# An antibody Fv against a MoaD/ThiS family protein

An arginine sits on a loop of the target, with the binder's side chains gathered around it. The target is a MoaD/ThiS family protein from an unclassified Phenylobacterium, and this sequence may be just one domain of it.

Target: MTSDSVDLAEPPRARAGAIARVLFFGRLADLFGRSMSVIIPAEGCAVSDLRIRIAATVEGGAEALGQPGVRVAVDQLMACGDPWVSPGQDVAFLPAFSGG

Starting antibody Fv: VH: QVQLQQPGAELVKPGASVKLSCKASGYNFGWDYNHWVKQRPGHGLEWIGEIFDYLGIINYNEKIQKKATLTADKSSSTAFMQLSSLTSEDSAVYYCAREPAVGQNVVWGAGTTVTVSS VL: DILLTQSPAILSVSPGERVSFSCRASQSVRNNLHWYQQRTNGSPRLLIKYASESASGIPSRFSGSGSGTDFTLSINSVESEDIANYYCQQDRTTPLTFGSGTKLEIK

Predicted complex (target, then binder):
């Protein structure tokens, strides 16, 4: 209760977004491009939130990123679960292994 | 200090092969793209291909991938490009470049001048 | 392949003048468009990444703008050390492609 009630200032002009850099490989790169800069909260966000932001940029993005076996790495470490992404980190999405 | 070291020149005969090296220092080699770029005298820049060694990913420009084979050796922090069946059209400066995944500047080698001459 | 068309091929200006370089992509590259400087006998030097972000250590007189298919590199007060060829480069898709370049000359 205490901390979240004091963060109600919302003027967009007063707050600069932070950037996460995202790399895409394989067929994900065909859809999203090889990389993109994604605006995220100054405190960062979970990878799951980042997926939502990315998915909105391209038709079919949610389906592509939601495929079973799509893997994620944050700052060179293959991740388990839903890791936190801080501004300035890079995030890599690797497609499901398709037998290729 | 990130640096990429390339030999200055290679003189080769038509039909031969050459293996160009790009030795990295000042960073942990492998979690990055290492690119190769060709520049013929009086021409612009042409992307040859890239290798992301940690992930085992290699992409070639389809127009020239039959000439080039990209490899990397993590233990020596060196990327390699072998060019085969050389002709005079392959005389050029060949640059390697490191594209970091983290927001650092792209770093370029000084280039290797390959001269294919009979 | 995404074609990058740069115009003009040659810009000839006096020191202190503002100059702009144009790059047009044959299809949208969003903001995956980068600008390089190459001096005679030098390696390419990254100036601007992602259309408008200054690379580390680049003088503030260099700036970039645009998105999608139309991009501009600007130098707000040209210096003699800026004599070079300037290239745009896209990495939205493979193969990565460069524009044909614009040569900057000082009168």
């Amino acid at each position: 209760m205490t901390s979240d009630s004091v963060d109600l200032a919302e003027p967009p002009r007063a707050r600069a977004g932070a950037i996460a850099r995202v790399l895409f490989f394989g067929r994900l790169a065909d859809l999203f491009g090889r990389s993109m800069s994604v605006i995220i909260p100054a405190e960062g966000c979970a990878v799951s939130d980042l997926r939502i932001r990315i998915a909105a940029t391209v038709e079919g993005g949610a389906e592509a990123l939601g495929q079973p076996g799509v893997r994620v790495a944050v700052d060179q470490l293959m991740a388990c679960g839903d890791p936190w992404v801080s501004p300035g980190q890079d995030v890599a999405f690797l497609p499901a292994f398709s037998g290729g | 200090q990130v640096q990429l070291q390339q030999p200055g020149a290679e003189l080769v005969k038509p039909g031969a092969s050459v293996k160009l090296s790009c030795k990295a220092s000042g960073y942990n080699f492998g979690w990055d793209y290492n690119h190769w770029v060709k520049q013929r005298p009086g021409h612009g820049l042409e992307w040859i291909g890239e290798i992301f060694d940690y992930l085992g990913i290699i992409n070639y420009n389809e127009k020239i991938q039959k000439k080039a084979t990209l490899t990397a050796d993590k233990s020596s922090s060196t990327a390699f490009m072998q060019l085969s069946s050389l002709t005079s059209e392959d005389s050029a400066v060949y640059y390697c470049a490191r594209e970091p995944a983290v927001g650092q500047n792209v770093v370029w080698g000084a280039g290797t001048t390959v001269t294919v001459s009979s | 392949d995404i074609l990058l068309t740069q115009s003009p091929a040659i810009l000839s200006v006096s020191p202190g003048e503002r100059v702009s370089f144009s790059c047009r992509a044959s299809q949208s590259v969003r903001n995956n468009l980068h600008w390089y400087q190459q001096r005679t006998n030098g390696s390419p030097r990254l100036l601007i990444k992602y259309a408008s972000e200054s690379a580390s250590g680049i003088p503030s007189r260099f700036s970039g703008s645009g998105s999608g298919t139309d991009f501009t590199l600007s130098i707000n007060s040209v210096e003699s050390e800026d004599i070079a060829n300037y290239y745009c480069q896209q990495d939205r898709t493979t193969p990565l492609t460069f524009g044909s370049g614009t040569k900057l000359e000082i009168k």

Nothing here is measured in a lab: the structures are predicted, and every effect is judged by computation. H: and L: mark the binder's heavy and light chains, and target residues have no prefix. Numbering is sequential along each chain.

That arginine, R34, starts in salt bridges with H:E50 and H:E99. On the target's strands, F25 meets CDR-H2 and D90 meets CDR-H3. Each variant is compared with the baseline, the best design so far.

## H:W31→M/L:E53→T/L:R92→Y

Q: What happens with methionine in CDR-H1, threonine in CDR-L2 and tyrosine in CDR-L3?

A: Predicted affinity decreases. In the baseline, H:W31 rests on A73 and Q76, L:E53 pairs with R21, and L:R92 hydrogen-bonds to the backbone of L31 and R34. The variant cannot be placed reliably, so the cause stays open.

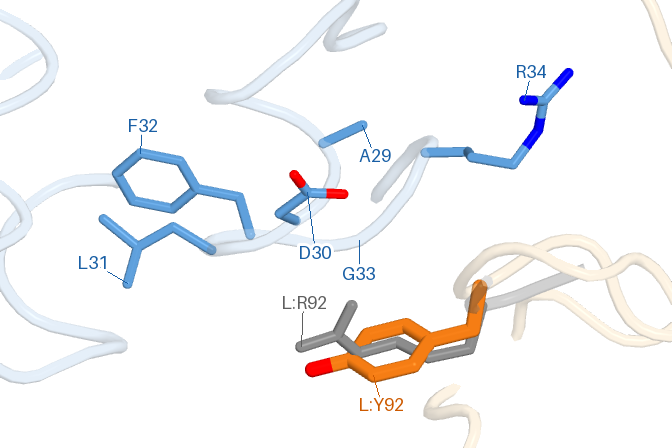
L:R92→Y beside target residues A29 to R34, with the old side chain gray, the new one orange and the target's residues blue. Each close-up shows one of several predicted models, with close polar atoms joined by dashes; the text follows the consensus of the predictions, so the two can differ.

## L:N32→V/L:L96→W

Q: How do valine in CDR-L1 and tryptophan in CDR-L3 fare?

A: The pair is predicted to be deleterious. Valine's side chain cannot make L:N32's hydrogen bonds to S35, and tryptophan may crowd R34 where L:L96 fits. Without a dependable model of the complex, both explanations are guesses.

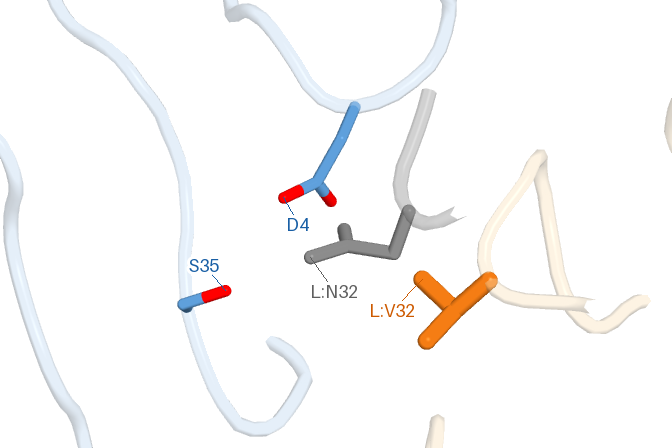
L:N32→V with D4 and S35.

## H:L55→F/H:V102→R

Q: What do a ring in CDR-H2 and a positive charge in CDR-H3 do?

A: The modelled interaction gets stronger, and this becomes the baseline. H:F55 keeps leucine's contacts with F25 and L94 and adds A92. Where valine touched D90 and bonded to it through the backbone, H:R102 forms salt bridges with D75 and D90. Either swap could help: a ring suits a nonpolar surface, and arginine suits acids.

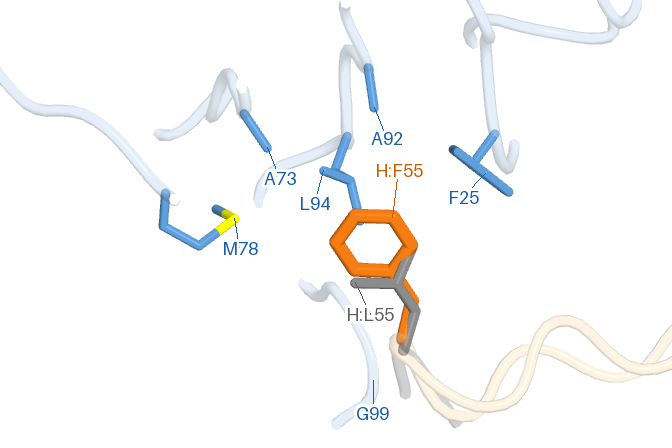
H:L55→F with F25, A92 and L94.

## H:W31→M/L:R92→Y

Q: On this baseline, what comes of methionine at H:31 and tyrosine at L:92?

A: The predicted effect is negative. Methionine still touches Q76, D90 and A92 but loses tryptophan's hydrogen bond to D90. L:Y92 stays against G33 and adds a backbone bond to R34. The binder shifts, gaining hydrogen bonds to S35 but losing the salt bridges of H:E99 and H:R102, which may cost more.

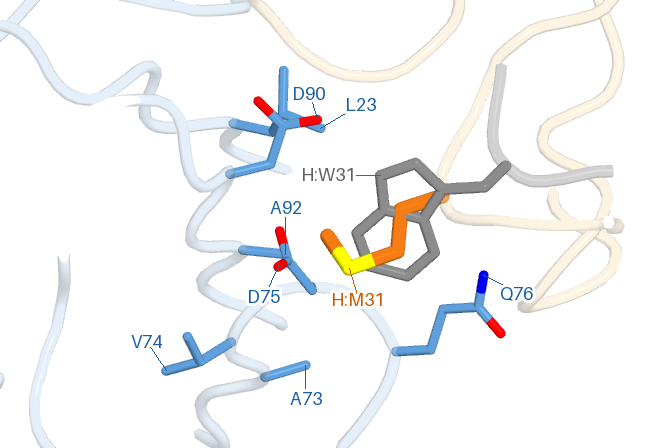
H:W31→M with D75, Q76, D90 and A92.

## L:R92→H

Q: What about histidine alone at L:92?

A: Predicted affinity increases, and the swap is carried forward. Arginine lay against G33, whereas histidine makes a backbone-to-backbone hydrogen bond with R34, and neighboring L:D91 replaces H:E99 in a salt bridge to R34. Less positive charge near that arginine may help. The backbone bond seems no guarantee, since the preceding variant had it too.

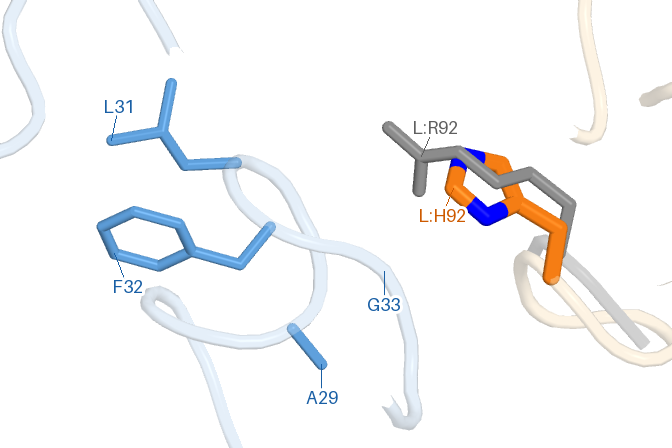
L:R92→H with L31, F32 and G33.

## H:W31→E/L:N32→H

Q: How does the interface take glutamate in CDR-H1 and histidine in CDR-L1?

A: This is expected to be a much weaker binder. Tryptophan covered A73, Q76, D90 and A92, while glutamate only grazes Q76. L:32 trades a hydrogen bond to R21 for contact with S35, and the binder shifts. The lost coverage is a plausible cause, though the swaps are not separated here.

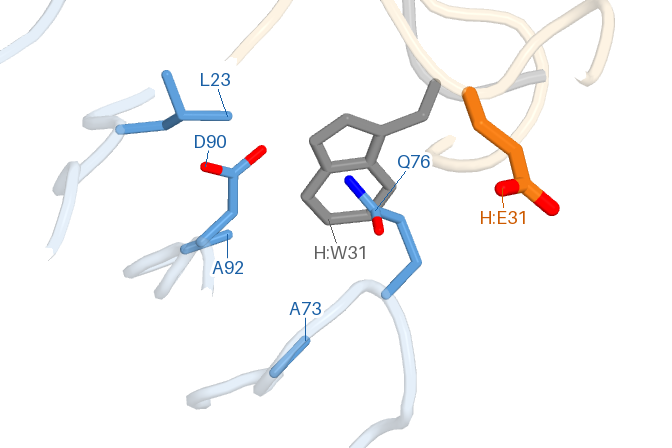
H:W31→E with A73, Q76, D90 and A92.

## H:F52→L/L:Y50→W/L:L96→V

Q: What if nonpolar and aromatic side chains change size in CDR-H2, CDR-L2 and CDR-L3?

A: Predicted affinity decreases sharply. In the baseline, H:F52 lies on L23 and F25, L:Y50 on R21, and L:L96 on R34. Reshaping them together may spoil the fit, but no trustworthy arrangement emerges to show how.

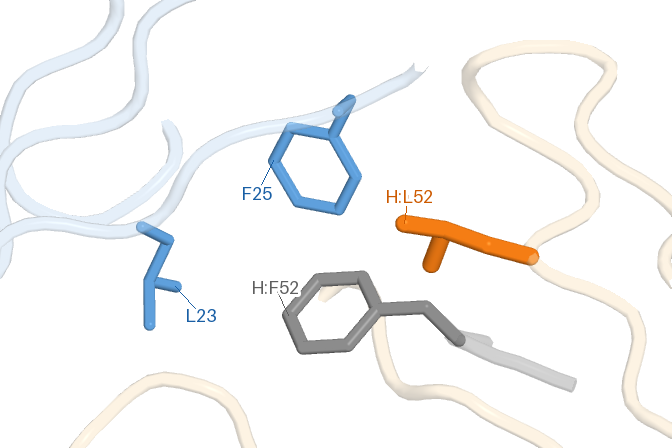
H:F52→L with L23 and F25.

## H:W31→E/H:Y54→T

Q: What follows when these heavy-chain rings become glutamate and threonine?

A: The modelled interaction gets weaker. H:E31 retains only Q76 from tryptophan's contacts. Threonine, probably too short, loses the hydrogen bond from H:Y54 to Q76's backbone. H:F55 gains nearby contacts, but H:R102 loses its salt bridge to D90.

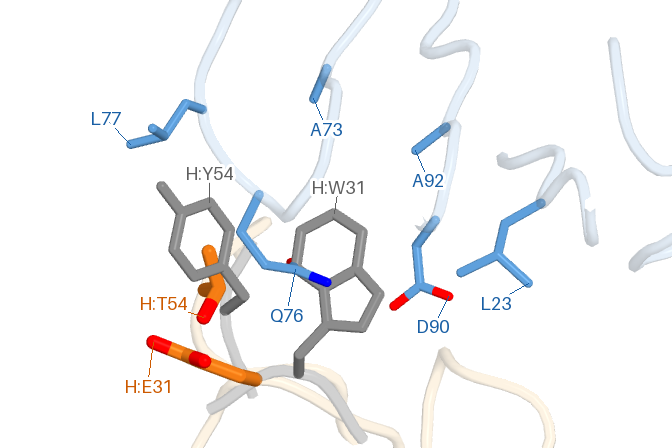
H:W31→E/H:Y54→T with A73, Q76, D90 and A92.

## H:A101→I/L:N32→H/L:T93→K

Q: What do isoleucine in CDR-H3, histidine in CDR-L1 and lysine in CDR-L3 bring?

A: Together they are predicted to be beneficial, and all enter the baseline. H:I101 offers L23 more nonpolar surface than alanine did. L:32 exchanges its hydrogen bond to R21 for one to S35's backbone. Where threonine only brushed R34, L:K93 lies along G33 and bonds to the backbone of D30, in a helix. H:W31 also regains its bond to D90, and H:E99 its bridge to R34. No single swap can claim the gain.

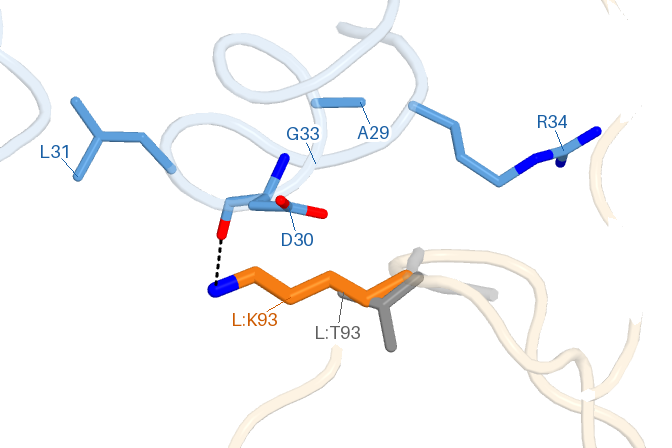
L:T93→K with D30, G33 and R34.

## H:W31→E

Q: What does glutamate at H:31 do by itself?

A: Its predicted effect is negative. Tryptophan spans L23, Q76, D90 and A92 and donates a hydrogen bond to D90, but glutamate keeps only a backbone bond to Q76. This partly nonpolar, partly acidic pocket seems to suit a broad ring with a donor better than another acid.

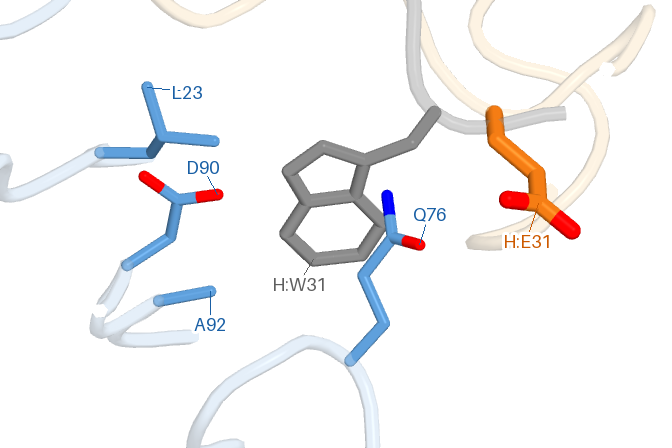
H:W31→E with L23, Q76, D90 and A92.

## H:R102→Y

Q: Can tyrosine stand in for arginine in CDR-H3?

A: The variant is expected to be a weaker binder. In this baseline, arginine bonds to the backbone of G88 and Q89 and forms a salt bridge with D90. Tyrosine keeps the G88 bond and touches D90, but has no charge to pair with it, a likely reason for the drop.

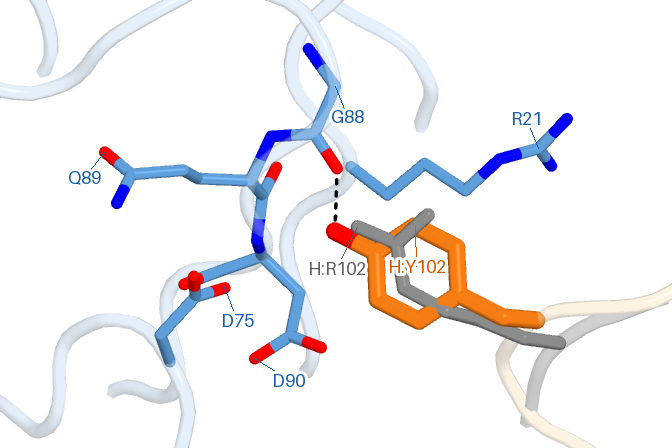
H:R102→Y with G88, Q89 and D90.

## H:W31→E/H:F52→N

Q: What if glutamate at H:31 comes with asparagine in CDR-H2?

A: The modelled interaction gets far weaker. Glutamate again reaches only Q76, and asparagine skims F25 where phenylalanine covered both L23 and F25. The drop exceeds that of H:W31→E alone, suggesting that a small polar group serves this nonpolar patch poorly.

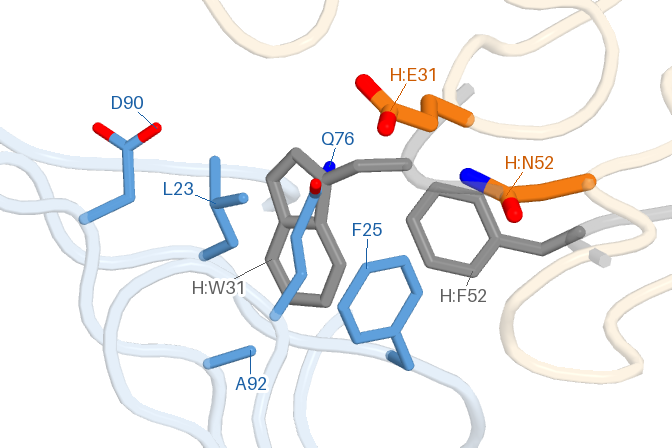
H:W31→E/H:F52→N with L23, F25, Q76, D90 and A92.

## H:W31→E/H:Q104→P

Q: And if it comes with proline in CDR-H3?

A: The pair is predicted to be strongly deleterious, more so than glutamate alone. H:E31 again trades tryptophan's pocket for a backbone bond to Q76. Neither residue at H:104 touches the target consistently, so contacts do not explain the extra loss. Proline may constrain the loop's shape.

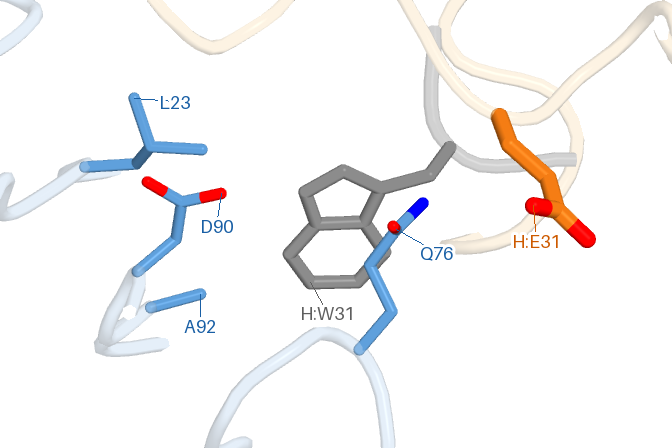
H:W31→E with L23, Q76, D90 and A92.

## H:R102→K

Q: How does lysine compare with arginine here?

A: It is predicted to be neutral, and the baseline keeps arginine. Lysine retains the G88 backbone bond and still touches D90, but makes its salt bridge with D75 instead. Set beside tyrosine, this suggests that positive charge matters more than which aspartate receives it.

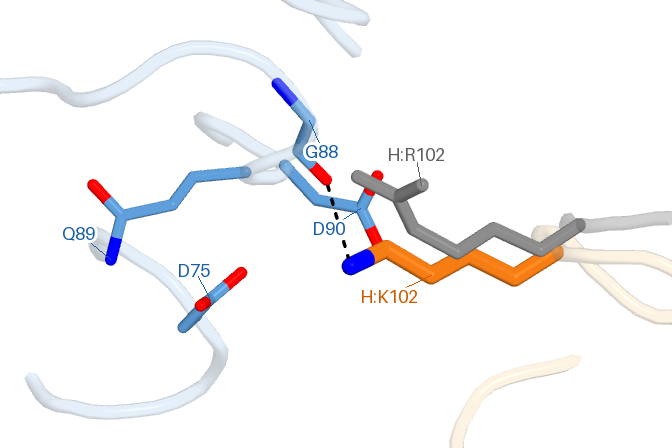
H:R102→K with D75, G88, Q89 and D90.

## H:I57→V

Q: What does trimming a carbon from this CDR-H2 side chain do?

A: Predicted affinity is about the same, so isoleucine stays. Both residues rest against F25, and the extra carbon apparently contributes little.

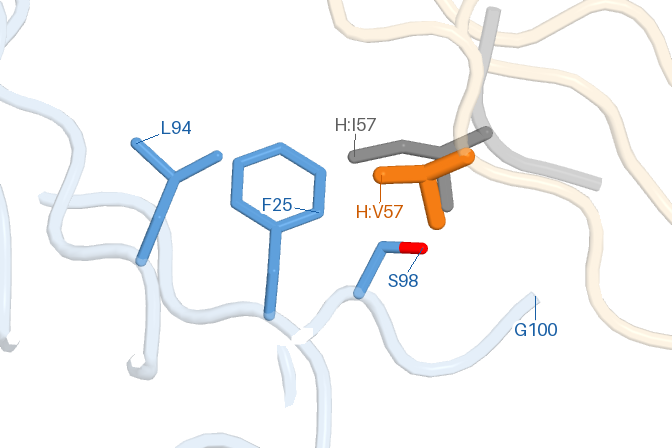
H:I57→V with F25 and L94.

## H:Y33→H/H:F55→G/L:Y50→F

Q: What comes of histidine in CDR-H1, glycine in CDR-H2 and phenylalanine in CDR-L2?

A: The predicted effect is strongly negative. H:33 goes from lying against R34 to only a light touch on it and F25. Glycine gives up H:F55's contacts with F25, A92 and L94, and L:F50 lacks the hydroxyl that bonded to R21. Each loss could contribute.

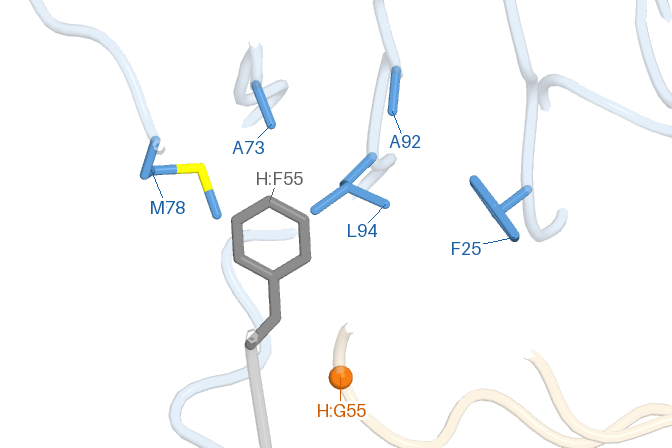
H:F55→G with F25, A92 and L94.

## L:T94→Q

Q: How does a longer polar side chain in CDR-L3 do beside R34?

A: The modelled interaction is essentially unchanged, and threonine remains. Threonine sits against R34, while glutamine only brushes it and D30, and H:E99 loses its salt bridge. These particular contacts seem to allow some slack.

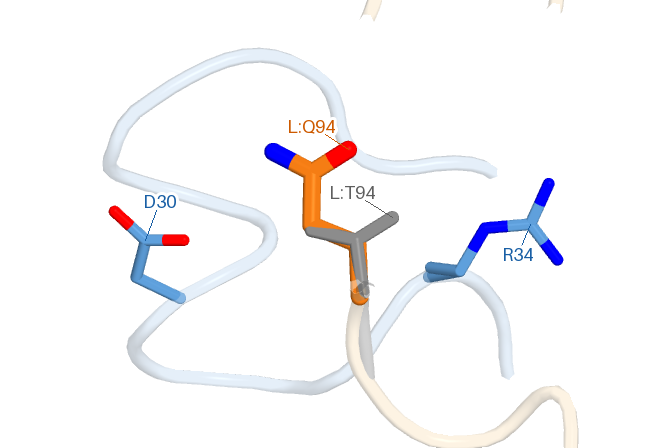
L:T94→Q with D30 and R34.

## H:F52→H/L:T94→R

Q: What about histidine at H:52 with arginine at L:94?

A: This variant is expected to bind far more weakly. The smaller, more polar ring keeps F25 but loses L23. L:R94 touches R34 as threonine did, but brings like charges together, and H:W31 loses its bond to D90. Poorer packing and repulsion are both plausible causes.

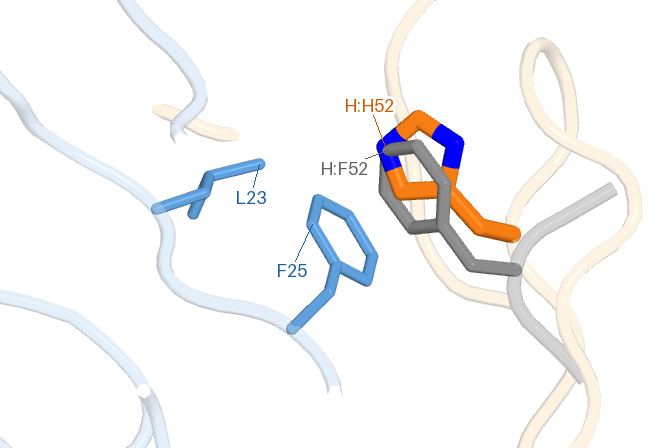
H:F52→H with L23 and F25.

## The overall best

The best design carries H:L55→F/H:A101→I/H:V102→R/L:N32→H/L:R92→H/L:T93→K. Its interface is modelled with confidence, and it is expected to be a much stronger binder than the start.

Final Fv: VH: QVQLQQPGAELVKPGASVKLSCKASGYNFGWDYNHWVKQRPGHGLEWIGEIFDYFGIINYNEKIQKKATLTADKSSSTAFMQLSSLTSEDSAVYYCAREPIRGQNVVWGAGTTVTVSS VL: DILLTQSPAILSVSPGERVSFSCRASQSVRNHLHWYQQRTNGSPRLLIKYASESASGIPSRFSGSGSGTDFTLSINSVESEDIANYYCQQDHKTPLTFGSGTKLEIK

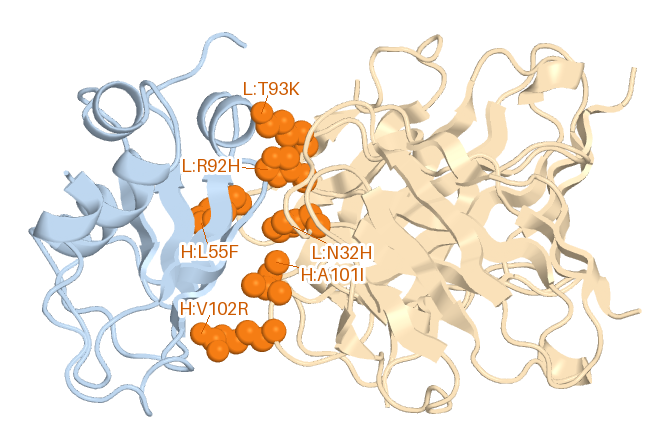
The whole final complex, with the target pale blue, the binder pale orange and the side chains that differ from the start as orange spheres.

## What this target wants

Around R34, the predictions favor acids at H:50, H:99 and L:91, with H:Y33 and L:L96 alongside, and histidine over arginine at L:92. Nearby, the best design meets the target's backbone with hydrogen bonds from L:R30, L:H32 and L:K93, and R21 with L:Y50, though none is tested alone.

Across L23, F25, A92 and L94, they favor large aromatic or nonpolar side chains: H:W31, H:F52, H:F55 and H:I101. The case is clearest for H:W31, which also bonds to D90. Near D75 and D90, they favor arginine or lysine at H:102. Valine is tolerated at H:57, and glutamine at L:94.

The predictions argue against an acid at H:31, losing the charge at H:102, and small polar residues at H:52. On evidence from combined swaps, also avoid glycine at H:55, proline at H:104 and a positive charge at L:94, next to R34.